User: The target is a bacterial NAD(P)-binding domain-containing protein, with this sequence: MGIKFSLNRPENLQVSLIEIGETHETHWRKEDTMKITIIGGSKGTGAHVGAAALQAGDEVTVLSRSGDVPGVVRSVVGSATDSAAVGKAIAGADAVVVTVGGAKGVENQRATVTRTVIAAMKEAGVRRLIVQSSLGAGDSASQLPAPLNLITPIVLAKPLADHNEQEAAVEKSGLDWTIVRPSGLSDKPATGEVKALEADQDGKLGGSISRADLAAYMLAAVTDQSTFRKAIGVSSR

The starting design is a 73-residue minibinder: MKFDIEAFGLPEEEEKELKKFVKELEEAKSFEEMKEIISDYYDERGNLPPAFYIVIEYFLGEKGIKFILKELR

A model of the two together, with the target as the first chain:
């Protein structure tokens, strides 16, 4: 008969131990398996979110144009602007993570995909939404260090307009949303520490965040009610 | 060009992409063209790594500041 311990990390849930003579065999299990759908999950930050979720024992669904992706629980093939494909990907999910970028020659792709996702979530009764935006969206450029705080609004005006429309759709959705605004994305290894500032907090973030740190932050936010209905700027420490 | 891109220590694919980015900015003939080039790379990646912002800052100093000041008129 064993007693399991509890632990303060999601993937290392409550633990009880049975011991027979030596180090007892601990049966660790995540208290609840989350079903997470990732829109934009075939590469970049989305792929990092998927990998982190699988490692945590969650079920992952990815919507992509490329078809099956090894290492995910479920792959739905289709366009993120196709309501039927999005609805299929979202069905039964506990949370939806949107990490889409723009595309050459396509205006407002981020906002268009996000509106499609929001509509599908409302129809499916799925409420938890986490969206990757960018520092520079809204009034957040002031949270970037100099000279990025001056350069970014000017040279990225067009992609930031798309992010602003994306954020507006999220804010009007009525869902349990979180907007995550990363600084410059890198593929360096995770540092394990993220600095975060809410939209109306004074202060500065660093100029970069690794995709691994961003993915870990977004995944942790799924169950963190303190992030509900917040826009949060992030950088790696 | 003036940058030693290889000194950045980037993965081979990212280094190749950065070299292409530098070449496109060198050939840009207006601030609008610079912004379009930057926007296209940003859109493809979902954001830009810090090395790209270093390149952007450099080209703003070489030619972009004049473009920006004209647009603020």
């Amino acid at each position: 008969m064993g007693i399991k311990f509890s632990l303060n990390r999601p993937e290392n849930l409550q633990v009880s131990l049975i011991e027979i003579g030596e180090t007892h065999e601990t049966h660790w299990r995540k208290e609840d398996t989350m079903k997470i759908t990732i829109i934009g999950g075939s590469k970049g930050t989305g792929a990092h979110v998927g990998a982190a979720a699988l490692q945590a024992g969650d079920e992952v669904t990815v919507l992509s144009r490329s078809g099956d992706v090894p290492g995910v629980v479920r792959s739905v093939v289709g366009s993120a602007t196709d309501s039927a494909a999005v609805g299929k990907a979202i069905a039964g999910a506990d949370a939806v993570v949107v990490t889409v970028g723009g595309a050459k020659g396509v205006e407002n792709q981020r906002a268009t995909v996000t509106r499609t996702v929001i509509a599908a979530m409302k129809e499916a009764g799925v409420r938890r939404l986490i969206v990757q935006s960018s520092l520079g969206a809204g009034d957040s450029a002031s949270q970037l260090p100099a000279p990025l705080n001056l350069i970014t609004p000017i040279v990225l005006a067009k992609p930031l307009a798309d992010h602003n429309e994306q954020e507006a759709a999220v804010e009007k959705s009525g869902l349990d949303w979180t907007i995550v605004r990363p600084s410059g994305l890198s593929d360096k290894p995770a540092t394990g520490e993220v600095k975060a500032l809410e939209a109306d907090q004074d202060g500065k973030l660093g100029g970069s965040i690794s995709r691994a740190d961003l993915a870990a932050y977004m995944l942790a936010a799924v169950t963190d009610q303190s992030t509900f209905r917040k826009a949060i700027g992030v950088s790696s420490r | 060009m003036k940058f030693d891109i290889e000194a950045f220590g980037l993965p081979e694919e990212e280094e190749k992409e950065l070299k292409k980015f530098v070449k496109e900015l060198e050939e840009a003939k207006s601030f609008e063209e610079m912004k379009e080039i930057i926007s296209d790379y940003y859109d493809e990646r979902g954001n830009l790594p810090p090395a790209f912002y270093i390149v952007i800052e450099y080209f703003l100093g070489e030619k972009g500041i004049k473009f920006i000041l004209k647009e603020l008129r």

How does it sit on the target?

Model: All structures and binding effects here are computed, and none is measured. The binder's second and third helices lie against a mostly hydrophobic helical stretch of the target, from L148 to P159. The end of the second helix reaches the target's G102, R110 and H163, and the loop that follows runs along the target's S183 to S186.

User: The first trial is N47S. Is the variant predicted to bind more strongly or more weakly than the start?

Model: Neither, it is about on par. Like asparagine, serine in this binder loop hydrogen-bonds to the backbone of the target's S183 and rests against L185, and it also touches G184. Elsewhere, binder L48 gains contact with the target's L156, while binder D43 loses a backbone hydrogen bond to G102. These changes may offset each other. The starting design remains the template, the best so far, on which each mutation is made.

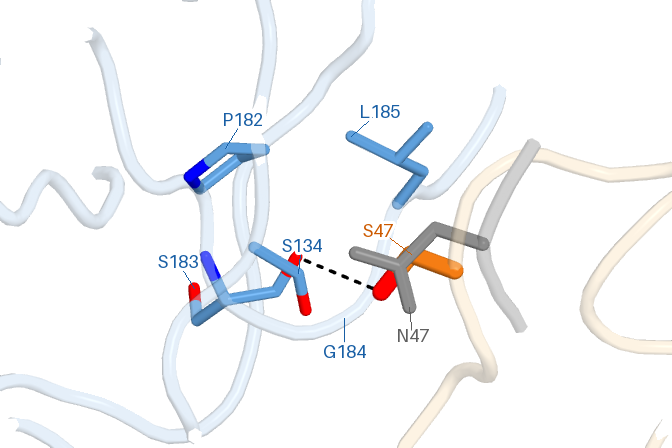
N47S beside the target's S183, G184 and L185, with the old side chain gray, the new one orange and target residues blue. Throughout, dashed lines are the polar contacts of just the one model drawn; the text goes by what most predictions agree on, which may be fewer bonds.

User: True or false: P49L would raise the predicted affinity.

Model: False, it goes down. The binder's loop proline only grazes the target's L185 and S186, and with leucine the binder has no reliable placement. A larger side chain may be hard to accommodate here.

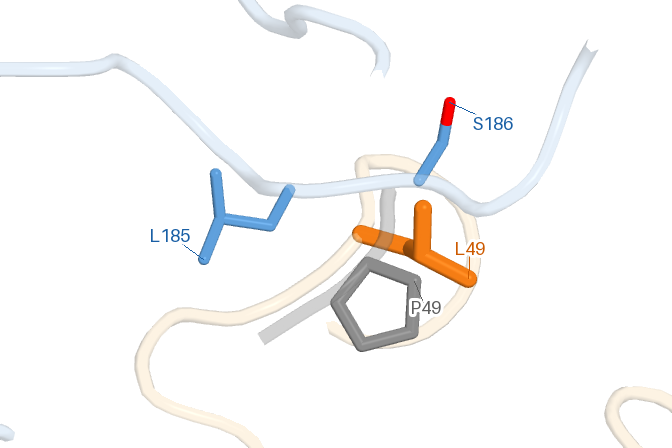
P49L near the target's L185 and S186.

User: Would Y42H be expected to bind less well than the template?

Model: Yes, much less well. Y42, on the binder's second helix, nestles among the target's R110, L156, P159 and H163 and hydrogen-bonds to S134 and H163. The histidine variant's position is uncertain, but a smaller, more polar ring probably fills this site poorly.

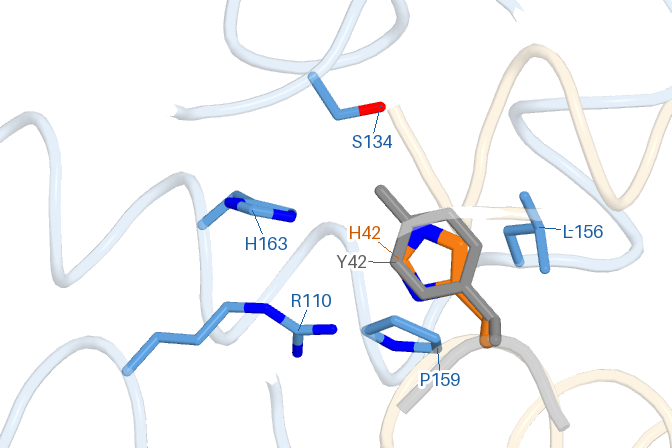
Y42H laid onto the template's pose, among the target's R110, S134, L156, P159 and H163.

User: Does D43S hurt binding in the model?

Model: Yes, badly. D43, next along that helix, forms a salt bridge with the target's R110 and lies against G102, their backbones joined by a hydrogen bond. The variant cannot be placed with confidence. Serine is short and neutral, so losing the charge pairing is a likely cause.

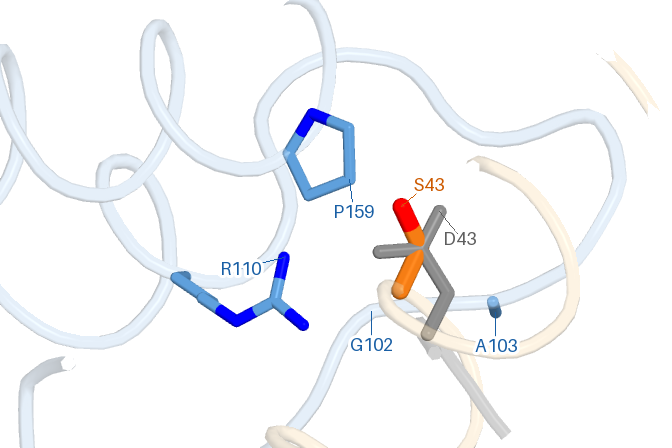
D43S overlaid on the template's pose, near the target's G102 and R110.

User: Is L60M a stronger or weaker binder in the predictions?

Model: Far weaker. L60, on the binder's third helix, presses against the target's I151 and V155. Methionine is also hydrophobic, yet yields no dependable model of the complex. Branched leucine may fit this patch better than a longer, more flexible chain.

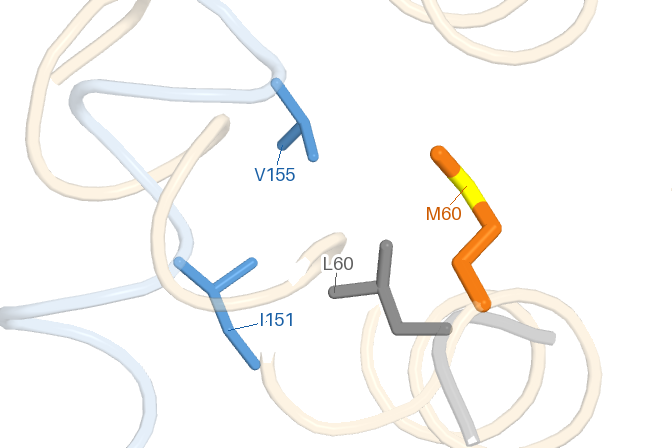
L60M set onto the template's pose, by the target's I151 and V155.

User: True or false: R45Q is predicted to boost affinity.

Model: False, affinity falls. R45, on the binder's second helix, hydrogen-bonds through its backbone to the target's R211, which puts like charges close together. Glutamine should remove that repulsion, but the variant's placement becomes doubtful. The starting contacts do not explain the loss.

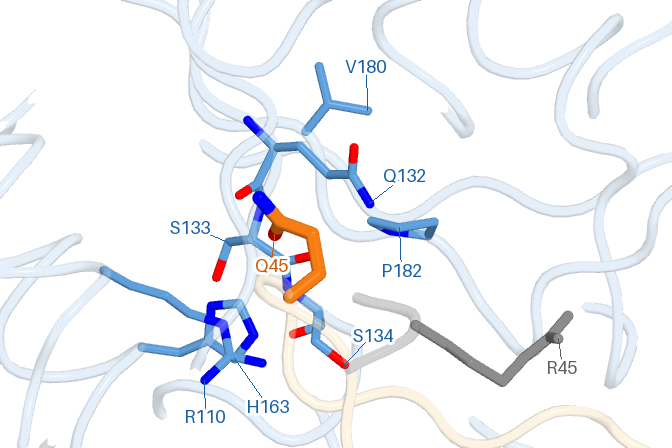
R45Q laid onto the template's pose, with the target's R110, S134, H163 and P182.

User: Would F31Y bind less well, as modelled?

Model: Yes, by a wide margin. F31, early in the binder's second helix, leans on the target's I154. With tyrosine, it is unclear how the binder sits. The added hydroxyl may be unwelcome in these hydrophobic surroundings, or may disturb the binder's own packing.

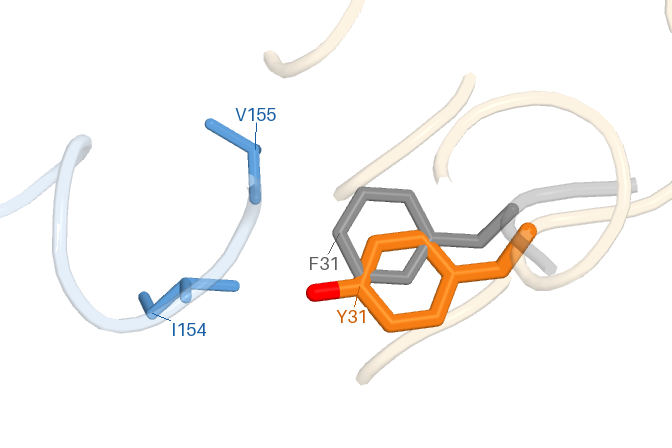
F31Y beside the target's I154 and V155.

User: Does P49A hurt predicted binding?

Model: No, it helps greatly. Proline brushes the target's L185 and S186, and alanine only brushes L185, so direct contacts do not explain the gain. Alanine frees the backbone from proline's ring without adding leucine's bulk, which may let the loop settle better against the target. P49A is carried forward as the new template.

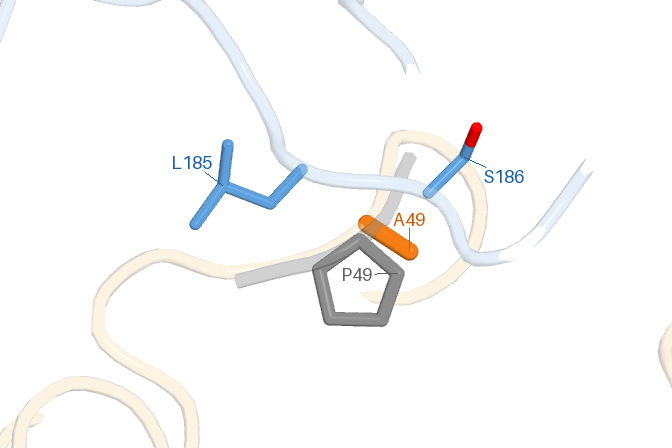
P49A near the target's L185 and S186.

User: Is E14D computed to be stronger or weaker than this new template?

Model: Much weaker. Position 14, on the binder's first helix, stays near the like-charged target D187 with either acid. The losses are elsewhere: binder E44 gives up its salt bridge to the target's K43, and binder R45 and L48 lose their hydrogen bonds to the L185 backbone. The shorter side chain may shift the binder indirectly.

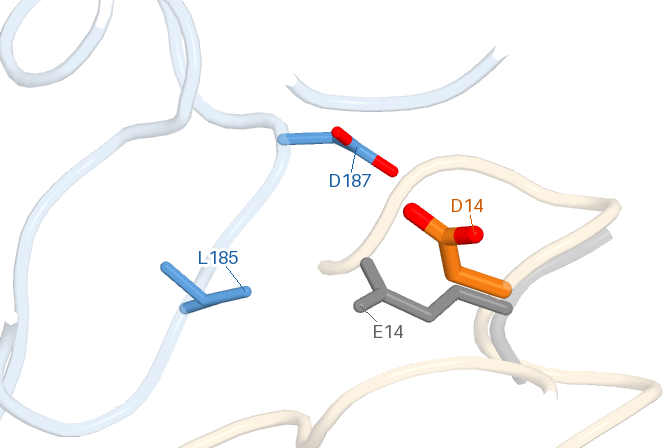
E14D near the target's L185 and D187.

User: True or false: D43N would improve the modelled affinity.

Model: False, it drops sharply. Asparagine is about the size of aspartate, but cannot reproduce its salt bridge to the target's R110, and no trustworthy arrangement emerges. Together with D43S, this suggests that the negative charge matters more than polarity alone.

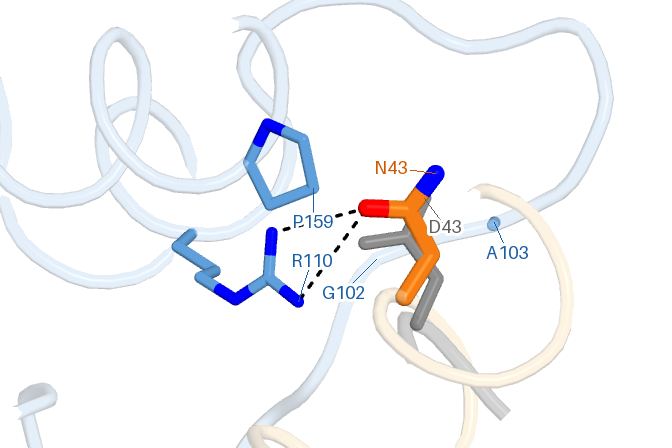
D43N by the target's G102 and R110.

User: Would P50V be predicted to bind less well?

Model: Yes, far less well. P50 begins the binder's third helix and rests on the target's S208. With valine, the binding geometry is unresolved. Proline often suits the start of a helix, and branched valine may distort the turn into it.

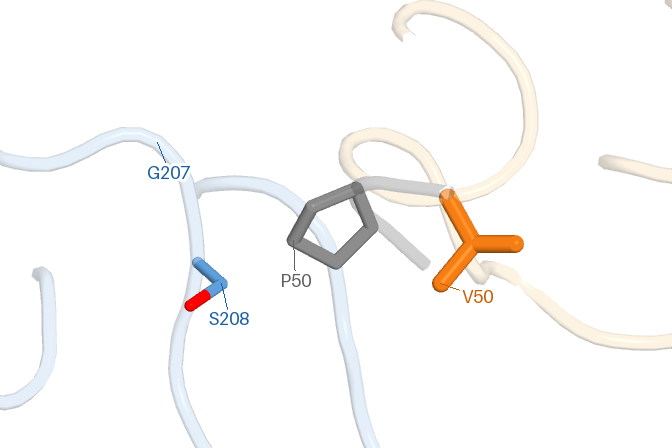
P50V beside the target's G207 and S208.

User: Is R45Y expected to hurt binding?

Model: Yes, severely. In the current template, the R45 side chain hydrogen-bonds to the backbone of the target's L185, alongside its own backbone bond to R211. The tyrosine variant has no clear docking position. Since glutamine also loses ground, arginine's reach and hydrogen-bonding tip may outweigh the nearby positive charge.

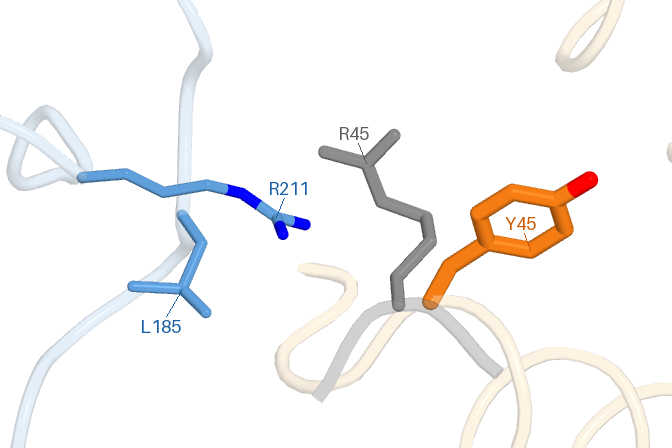
R45Y overlaid on the template's pose, near the target's L185 and R211.

User: Does L48F come out stronger or weaker in the predictions?

Model: Much weaker. This binder loop position keeps its backbone hydrogen bond to the target's L185, and neighbouring A49 gains one. However, binder Y42 loses its packing against the target's R110 and H163, along with its hydrogen bond to H163. The bulkier ring seems to unseat Y42, at a cost the new bond does not repay.

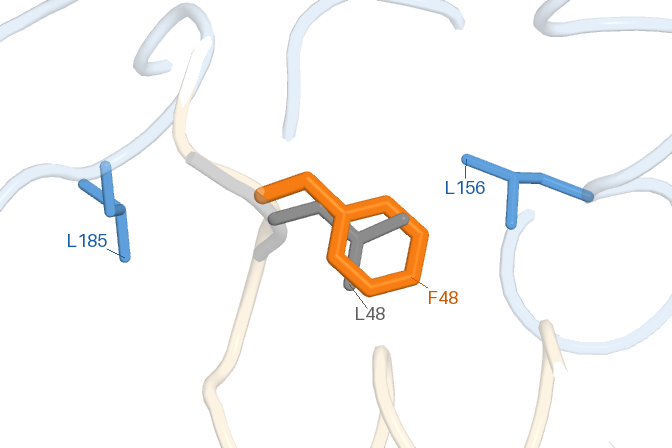
L48F with the target's L156 and L185.

User: True or false: Y42F would increase the computed affinity.

Model: True, it goes up. Phenylalanine keeps the packing against the target's R110, L156, P159 and H163, while the hydrogen bonds to S134 and H163 go with the hydroxyl. Those bonds may not repay the cost of taking a polar group out of water. Given the loss with histidine, the site appears to prefer a nonpolar ring. Y42F joins P49A in the template.

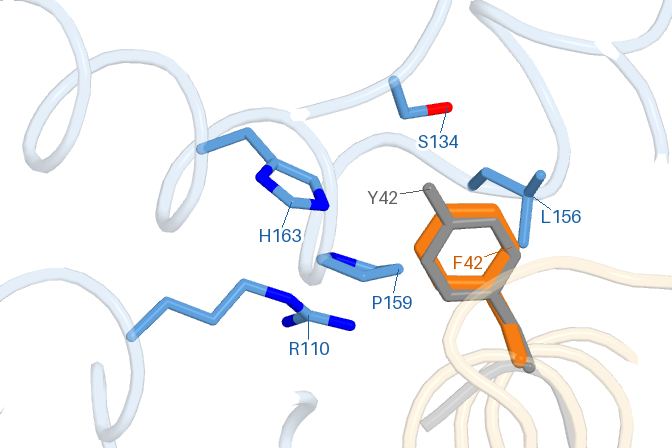
Y42F among the target's R110, S134, L156, P159 and H163.

User: Would P50G bind less well, according to the model?

Model: Yes, considerably. Glycine removes the ring that meets the target's S208, and the binder's orientation becomes uncertain. With valine also faring badly, proline's particular shape and backbone restraint probably matter here. The template is unchanged.

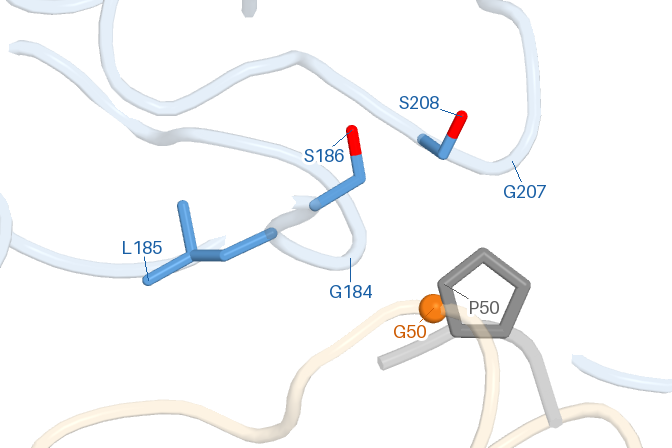
P50G near the target's L185, S186, G207 and S208.

User: Which design is best overall?

Model: Y42F/P49A, which has a confidently modelled interface and is predicted to bind far better than the start. Its sequence is: MKFDIEAFGLPEEEEKELKKFVKELEEAKSFEEMKEIISDYFDERGNLAPAFYIVIEYFLGEKGIKFILKELR

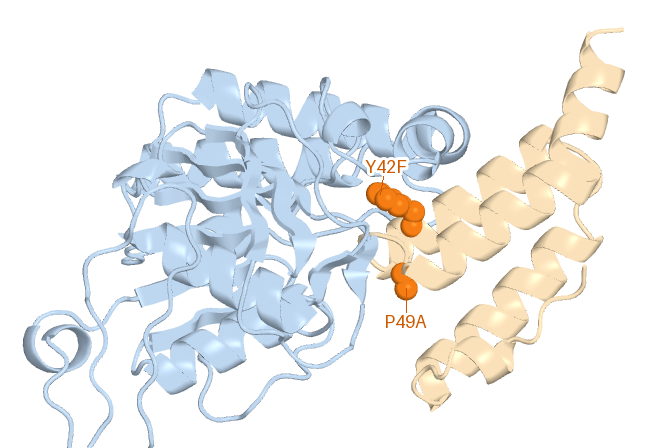
The final complex, with the target pale blue, the binder pale orange and the side chains that differ from the start as orange spheres.

User: What does this target want from a binder?

Model: The predictions favor hydrophobic cover for the target's L148, I151, I154, V155 and L156. Binder F31 and L60 supply part of it, helped by I38, Y53 and I56, which are not varied here. They also favor a nonpolar aromatic ring at binder position 42, among the target's R110, L156, P159 and H163, and a negative charge at 43 to pair with R110.

Along the target's S183 to L185, the preference is for hydrogen bonds to its backbone, made by binder R45, asparagine or serine at 47, and the main chain of L48. Small alanine suits position 49, and proline suits 50, against the target's S208.

The predictions disfavor extra bulk at binder 48 or 49, polar rings at 31 or 42, neutral residues at 43, and the replacements tried for R45 and P50. Even E14D and L60M carry large predicted losses, so similar chemistry is no guarantee of a similar fit.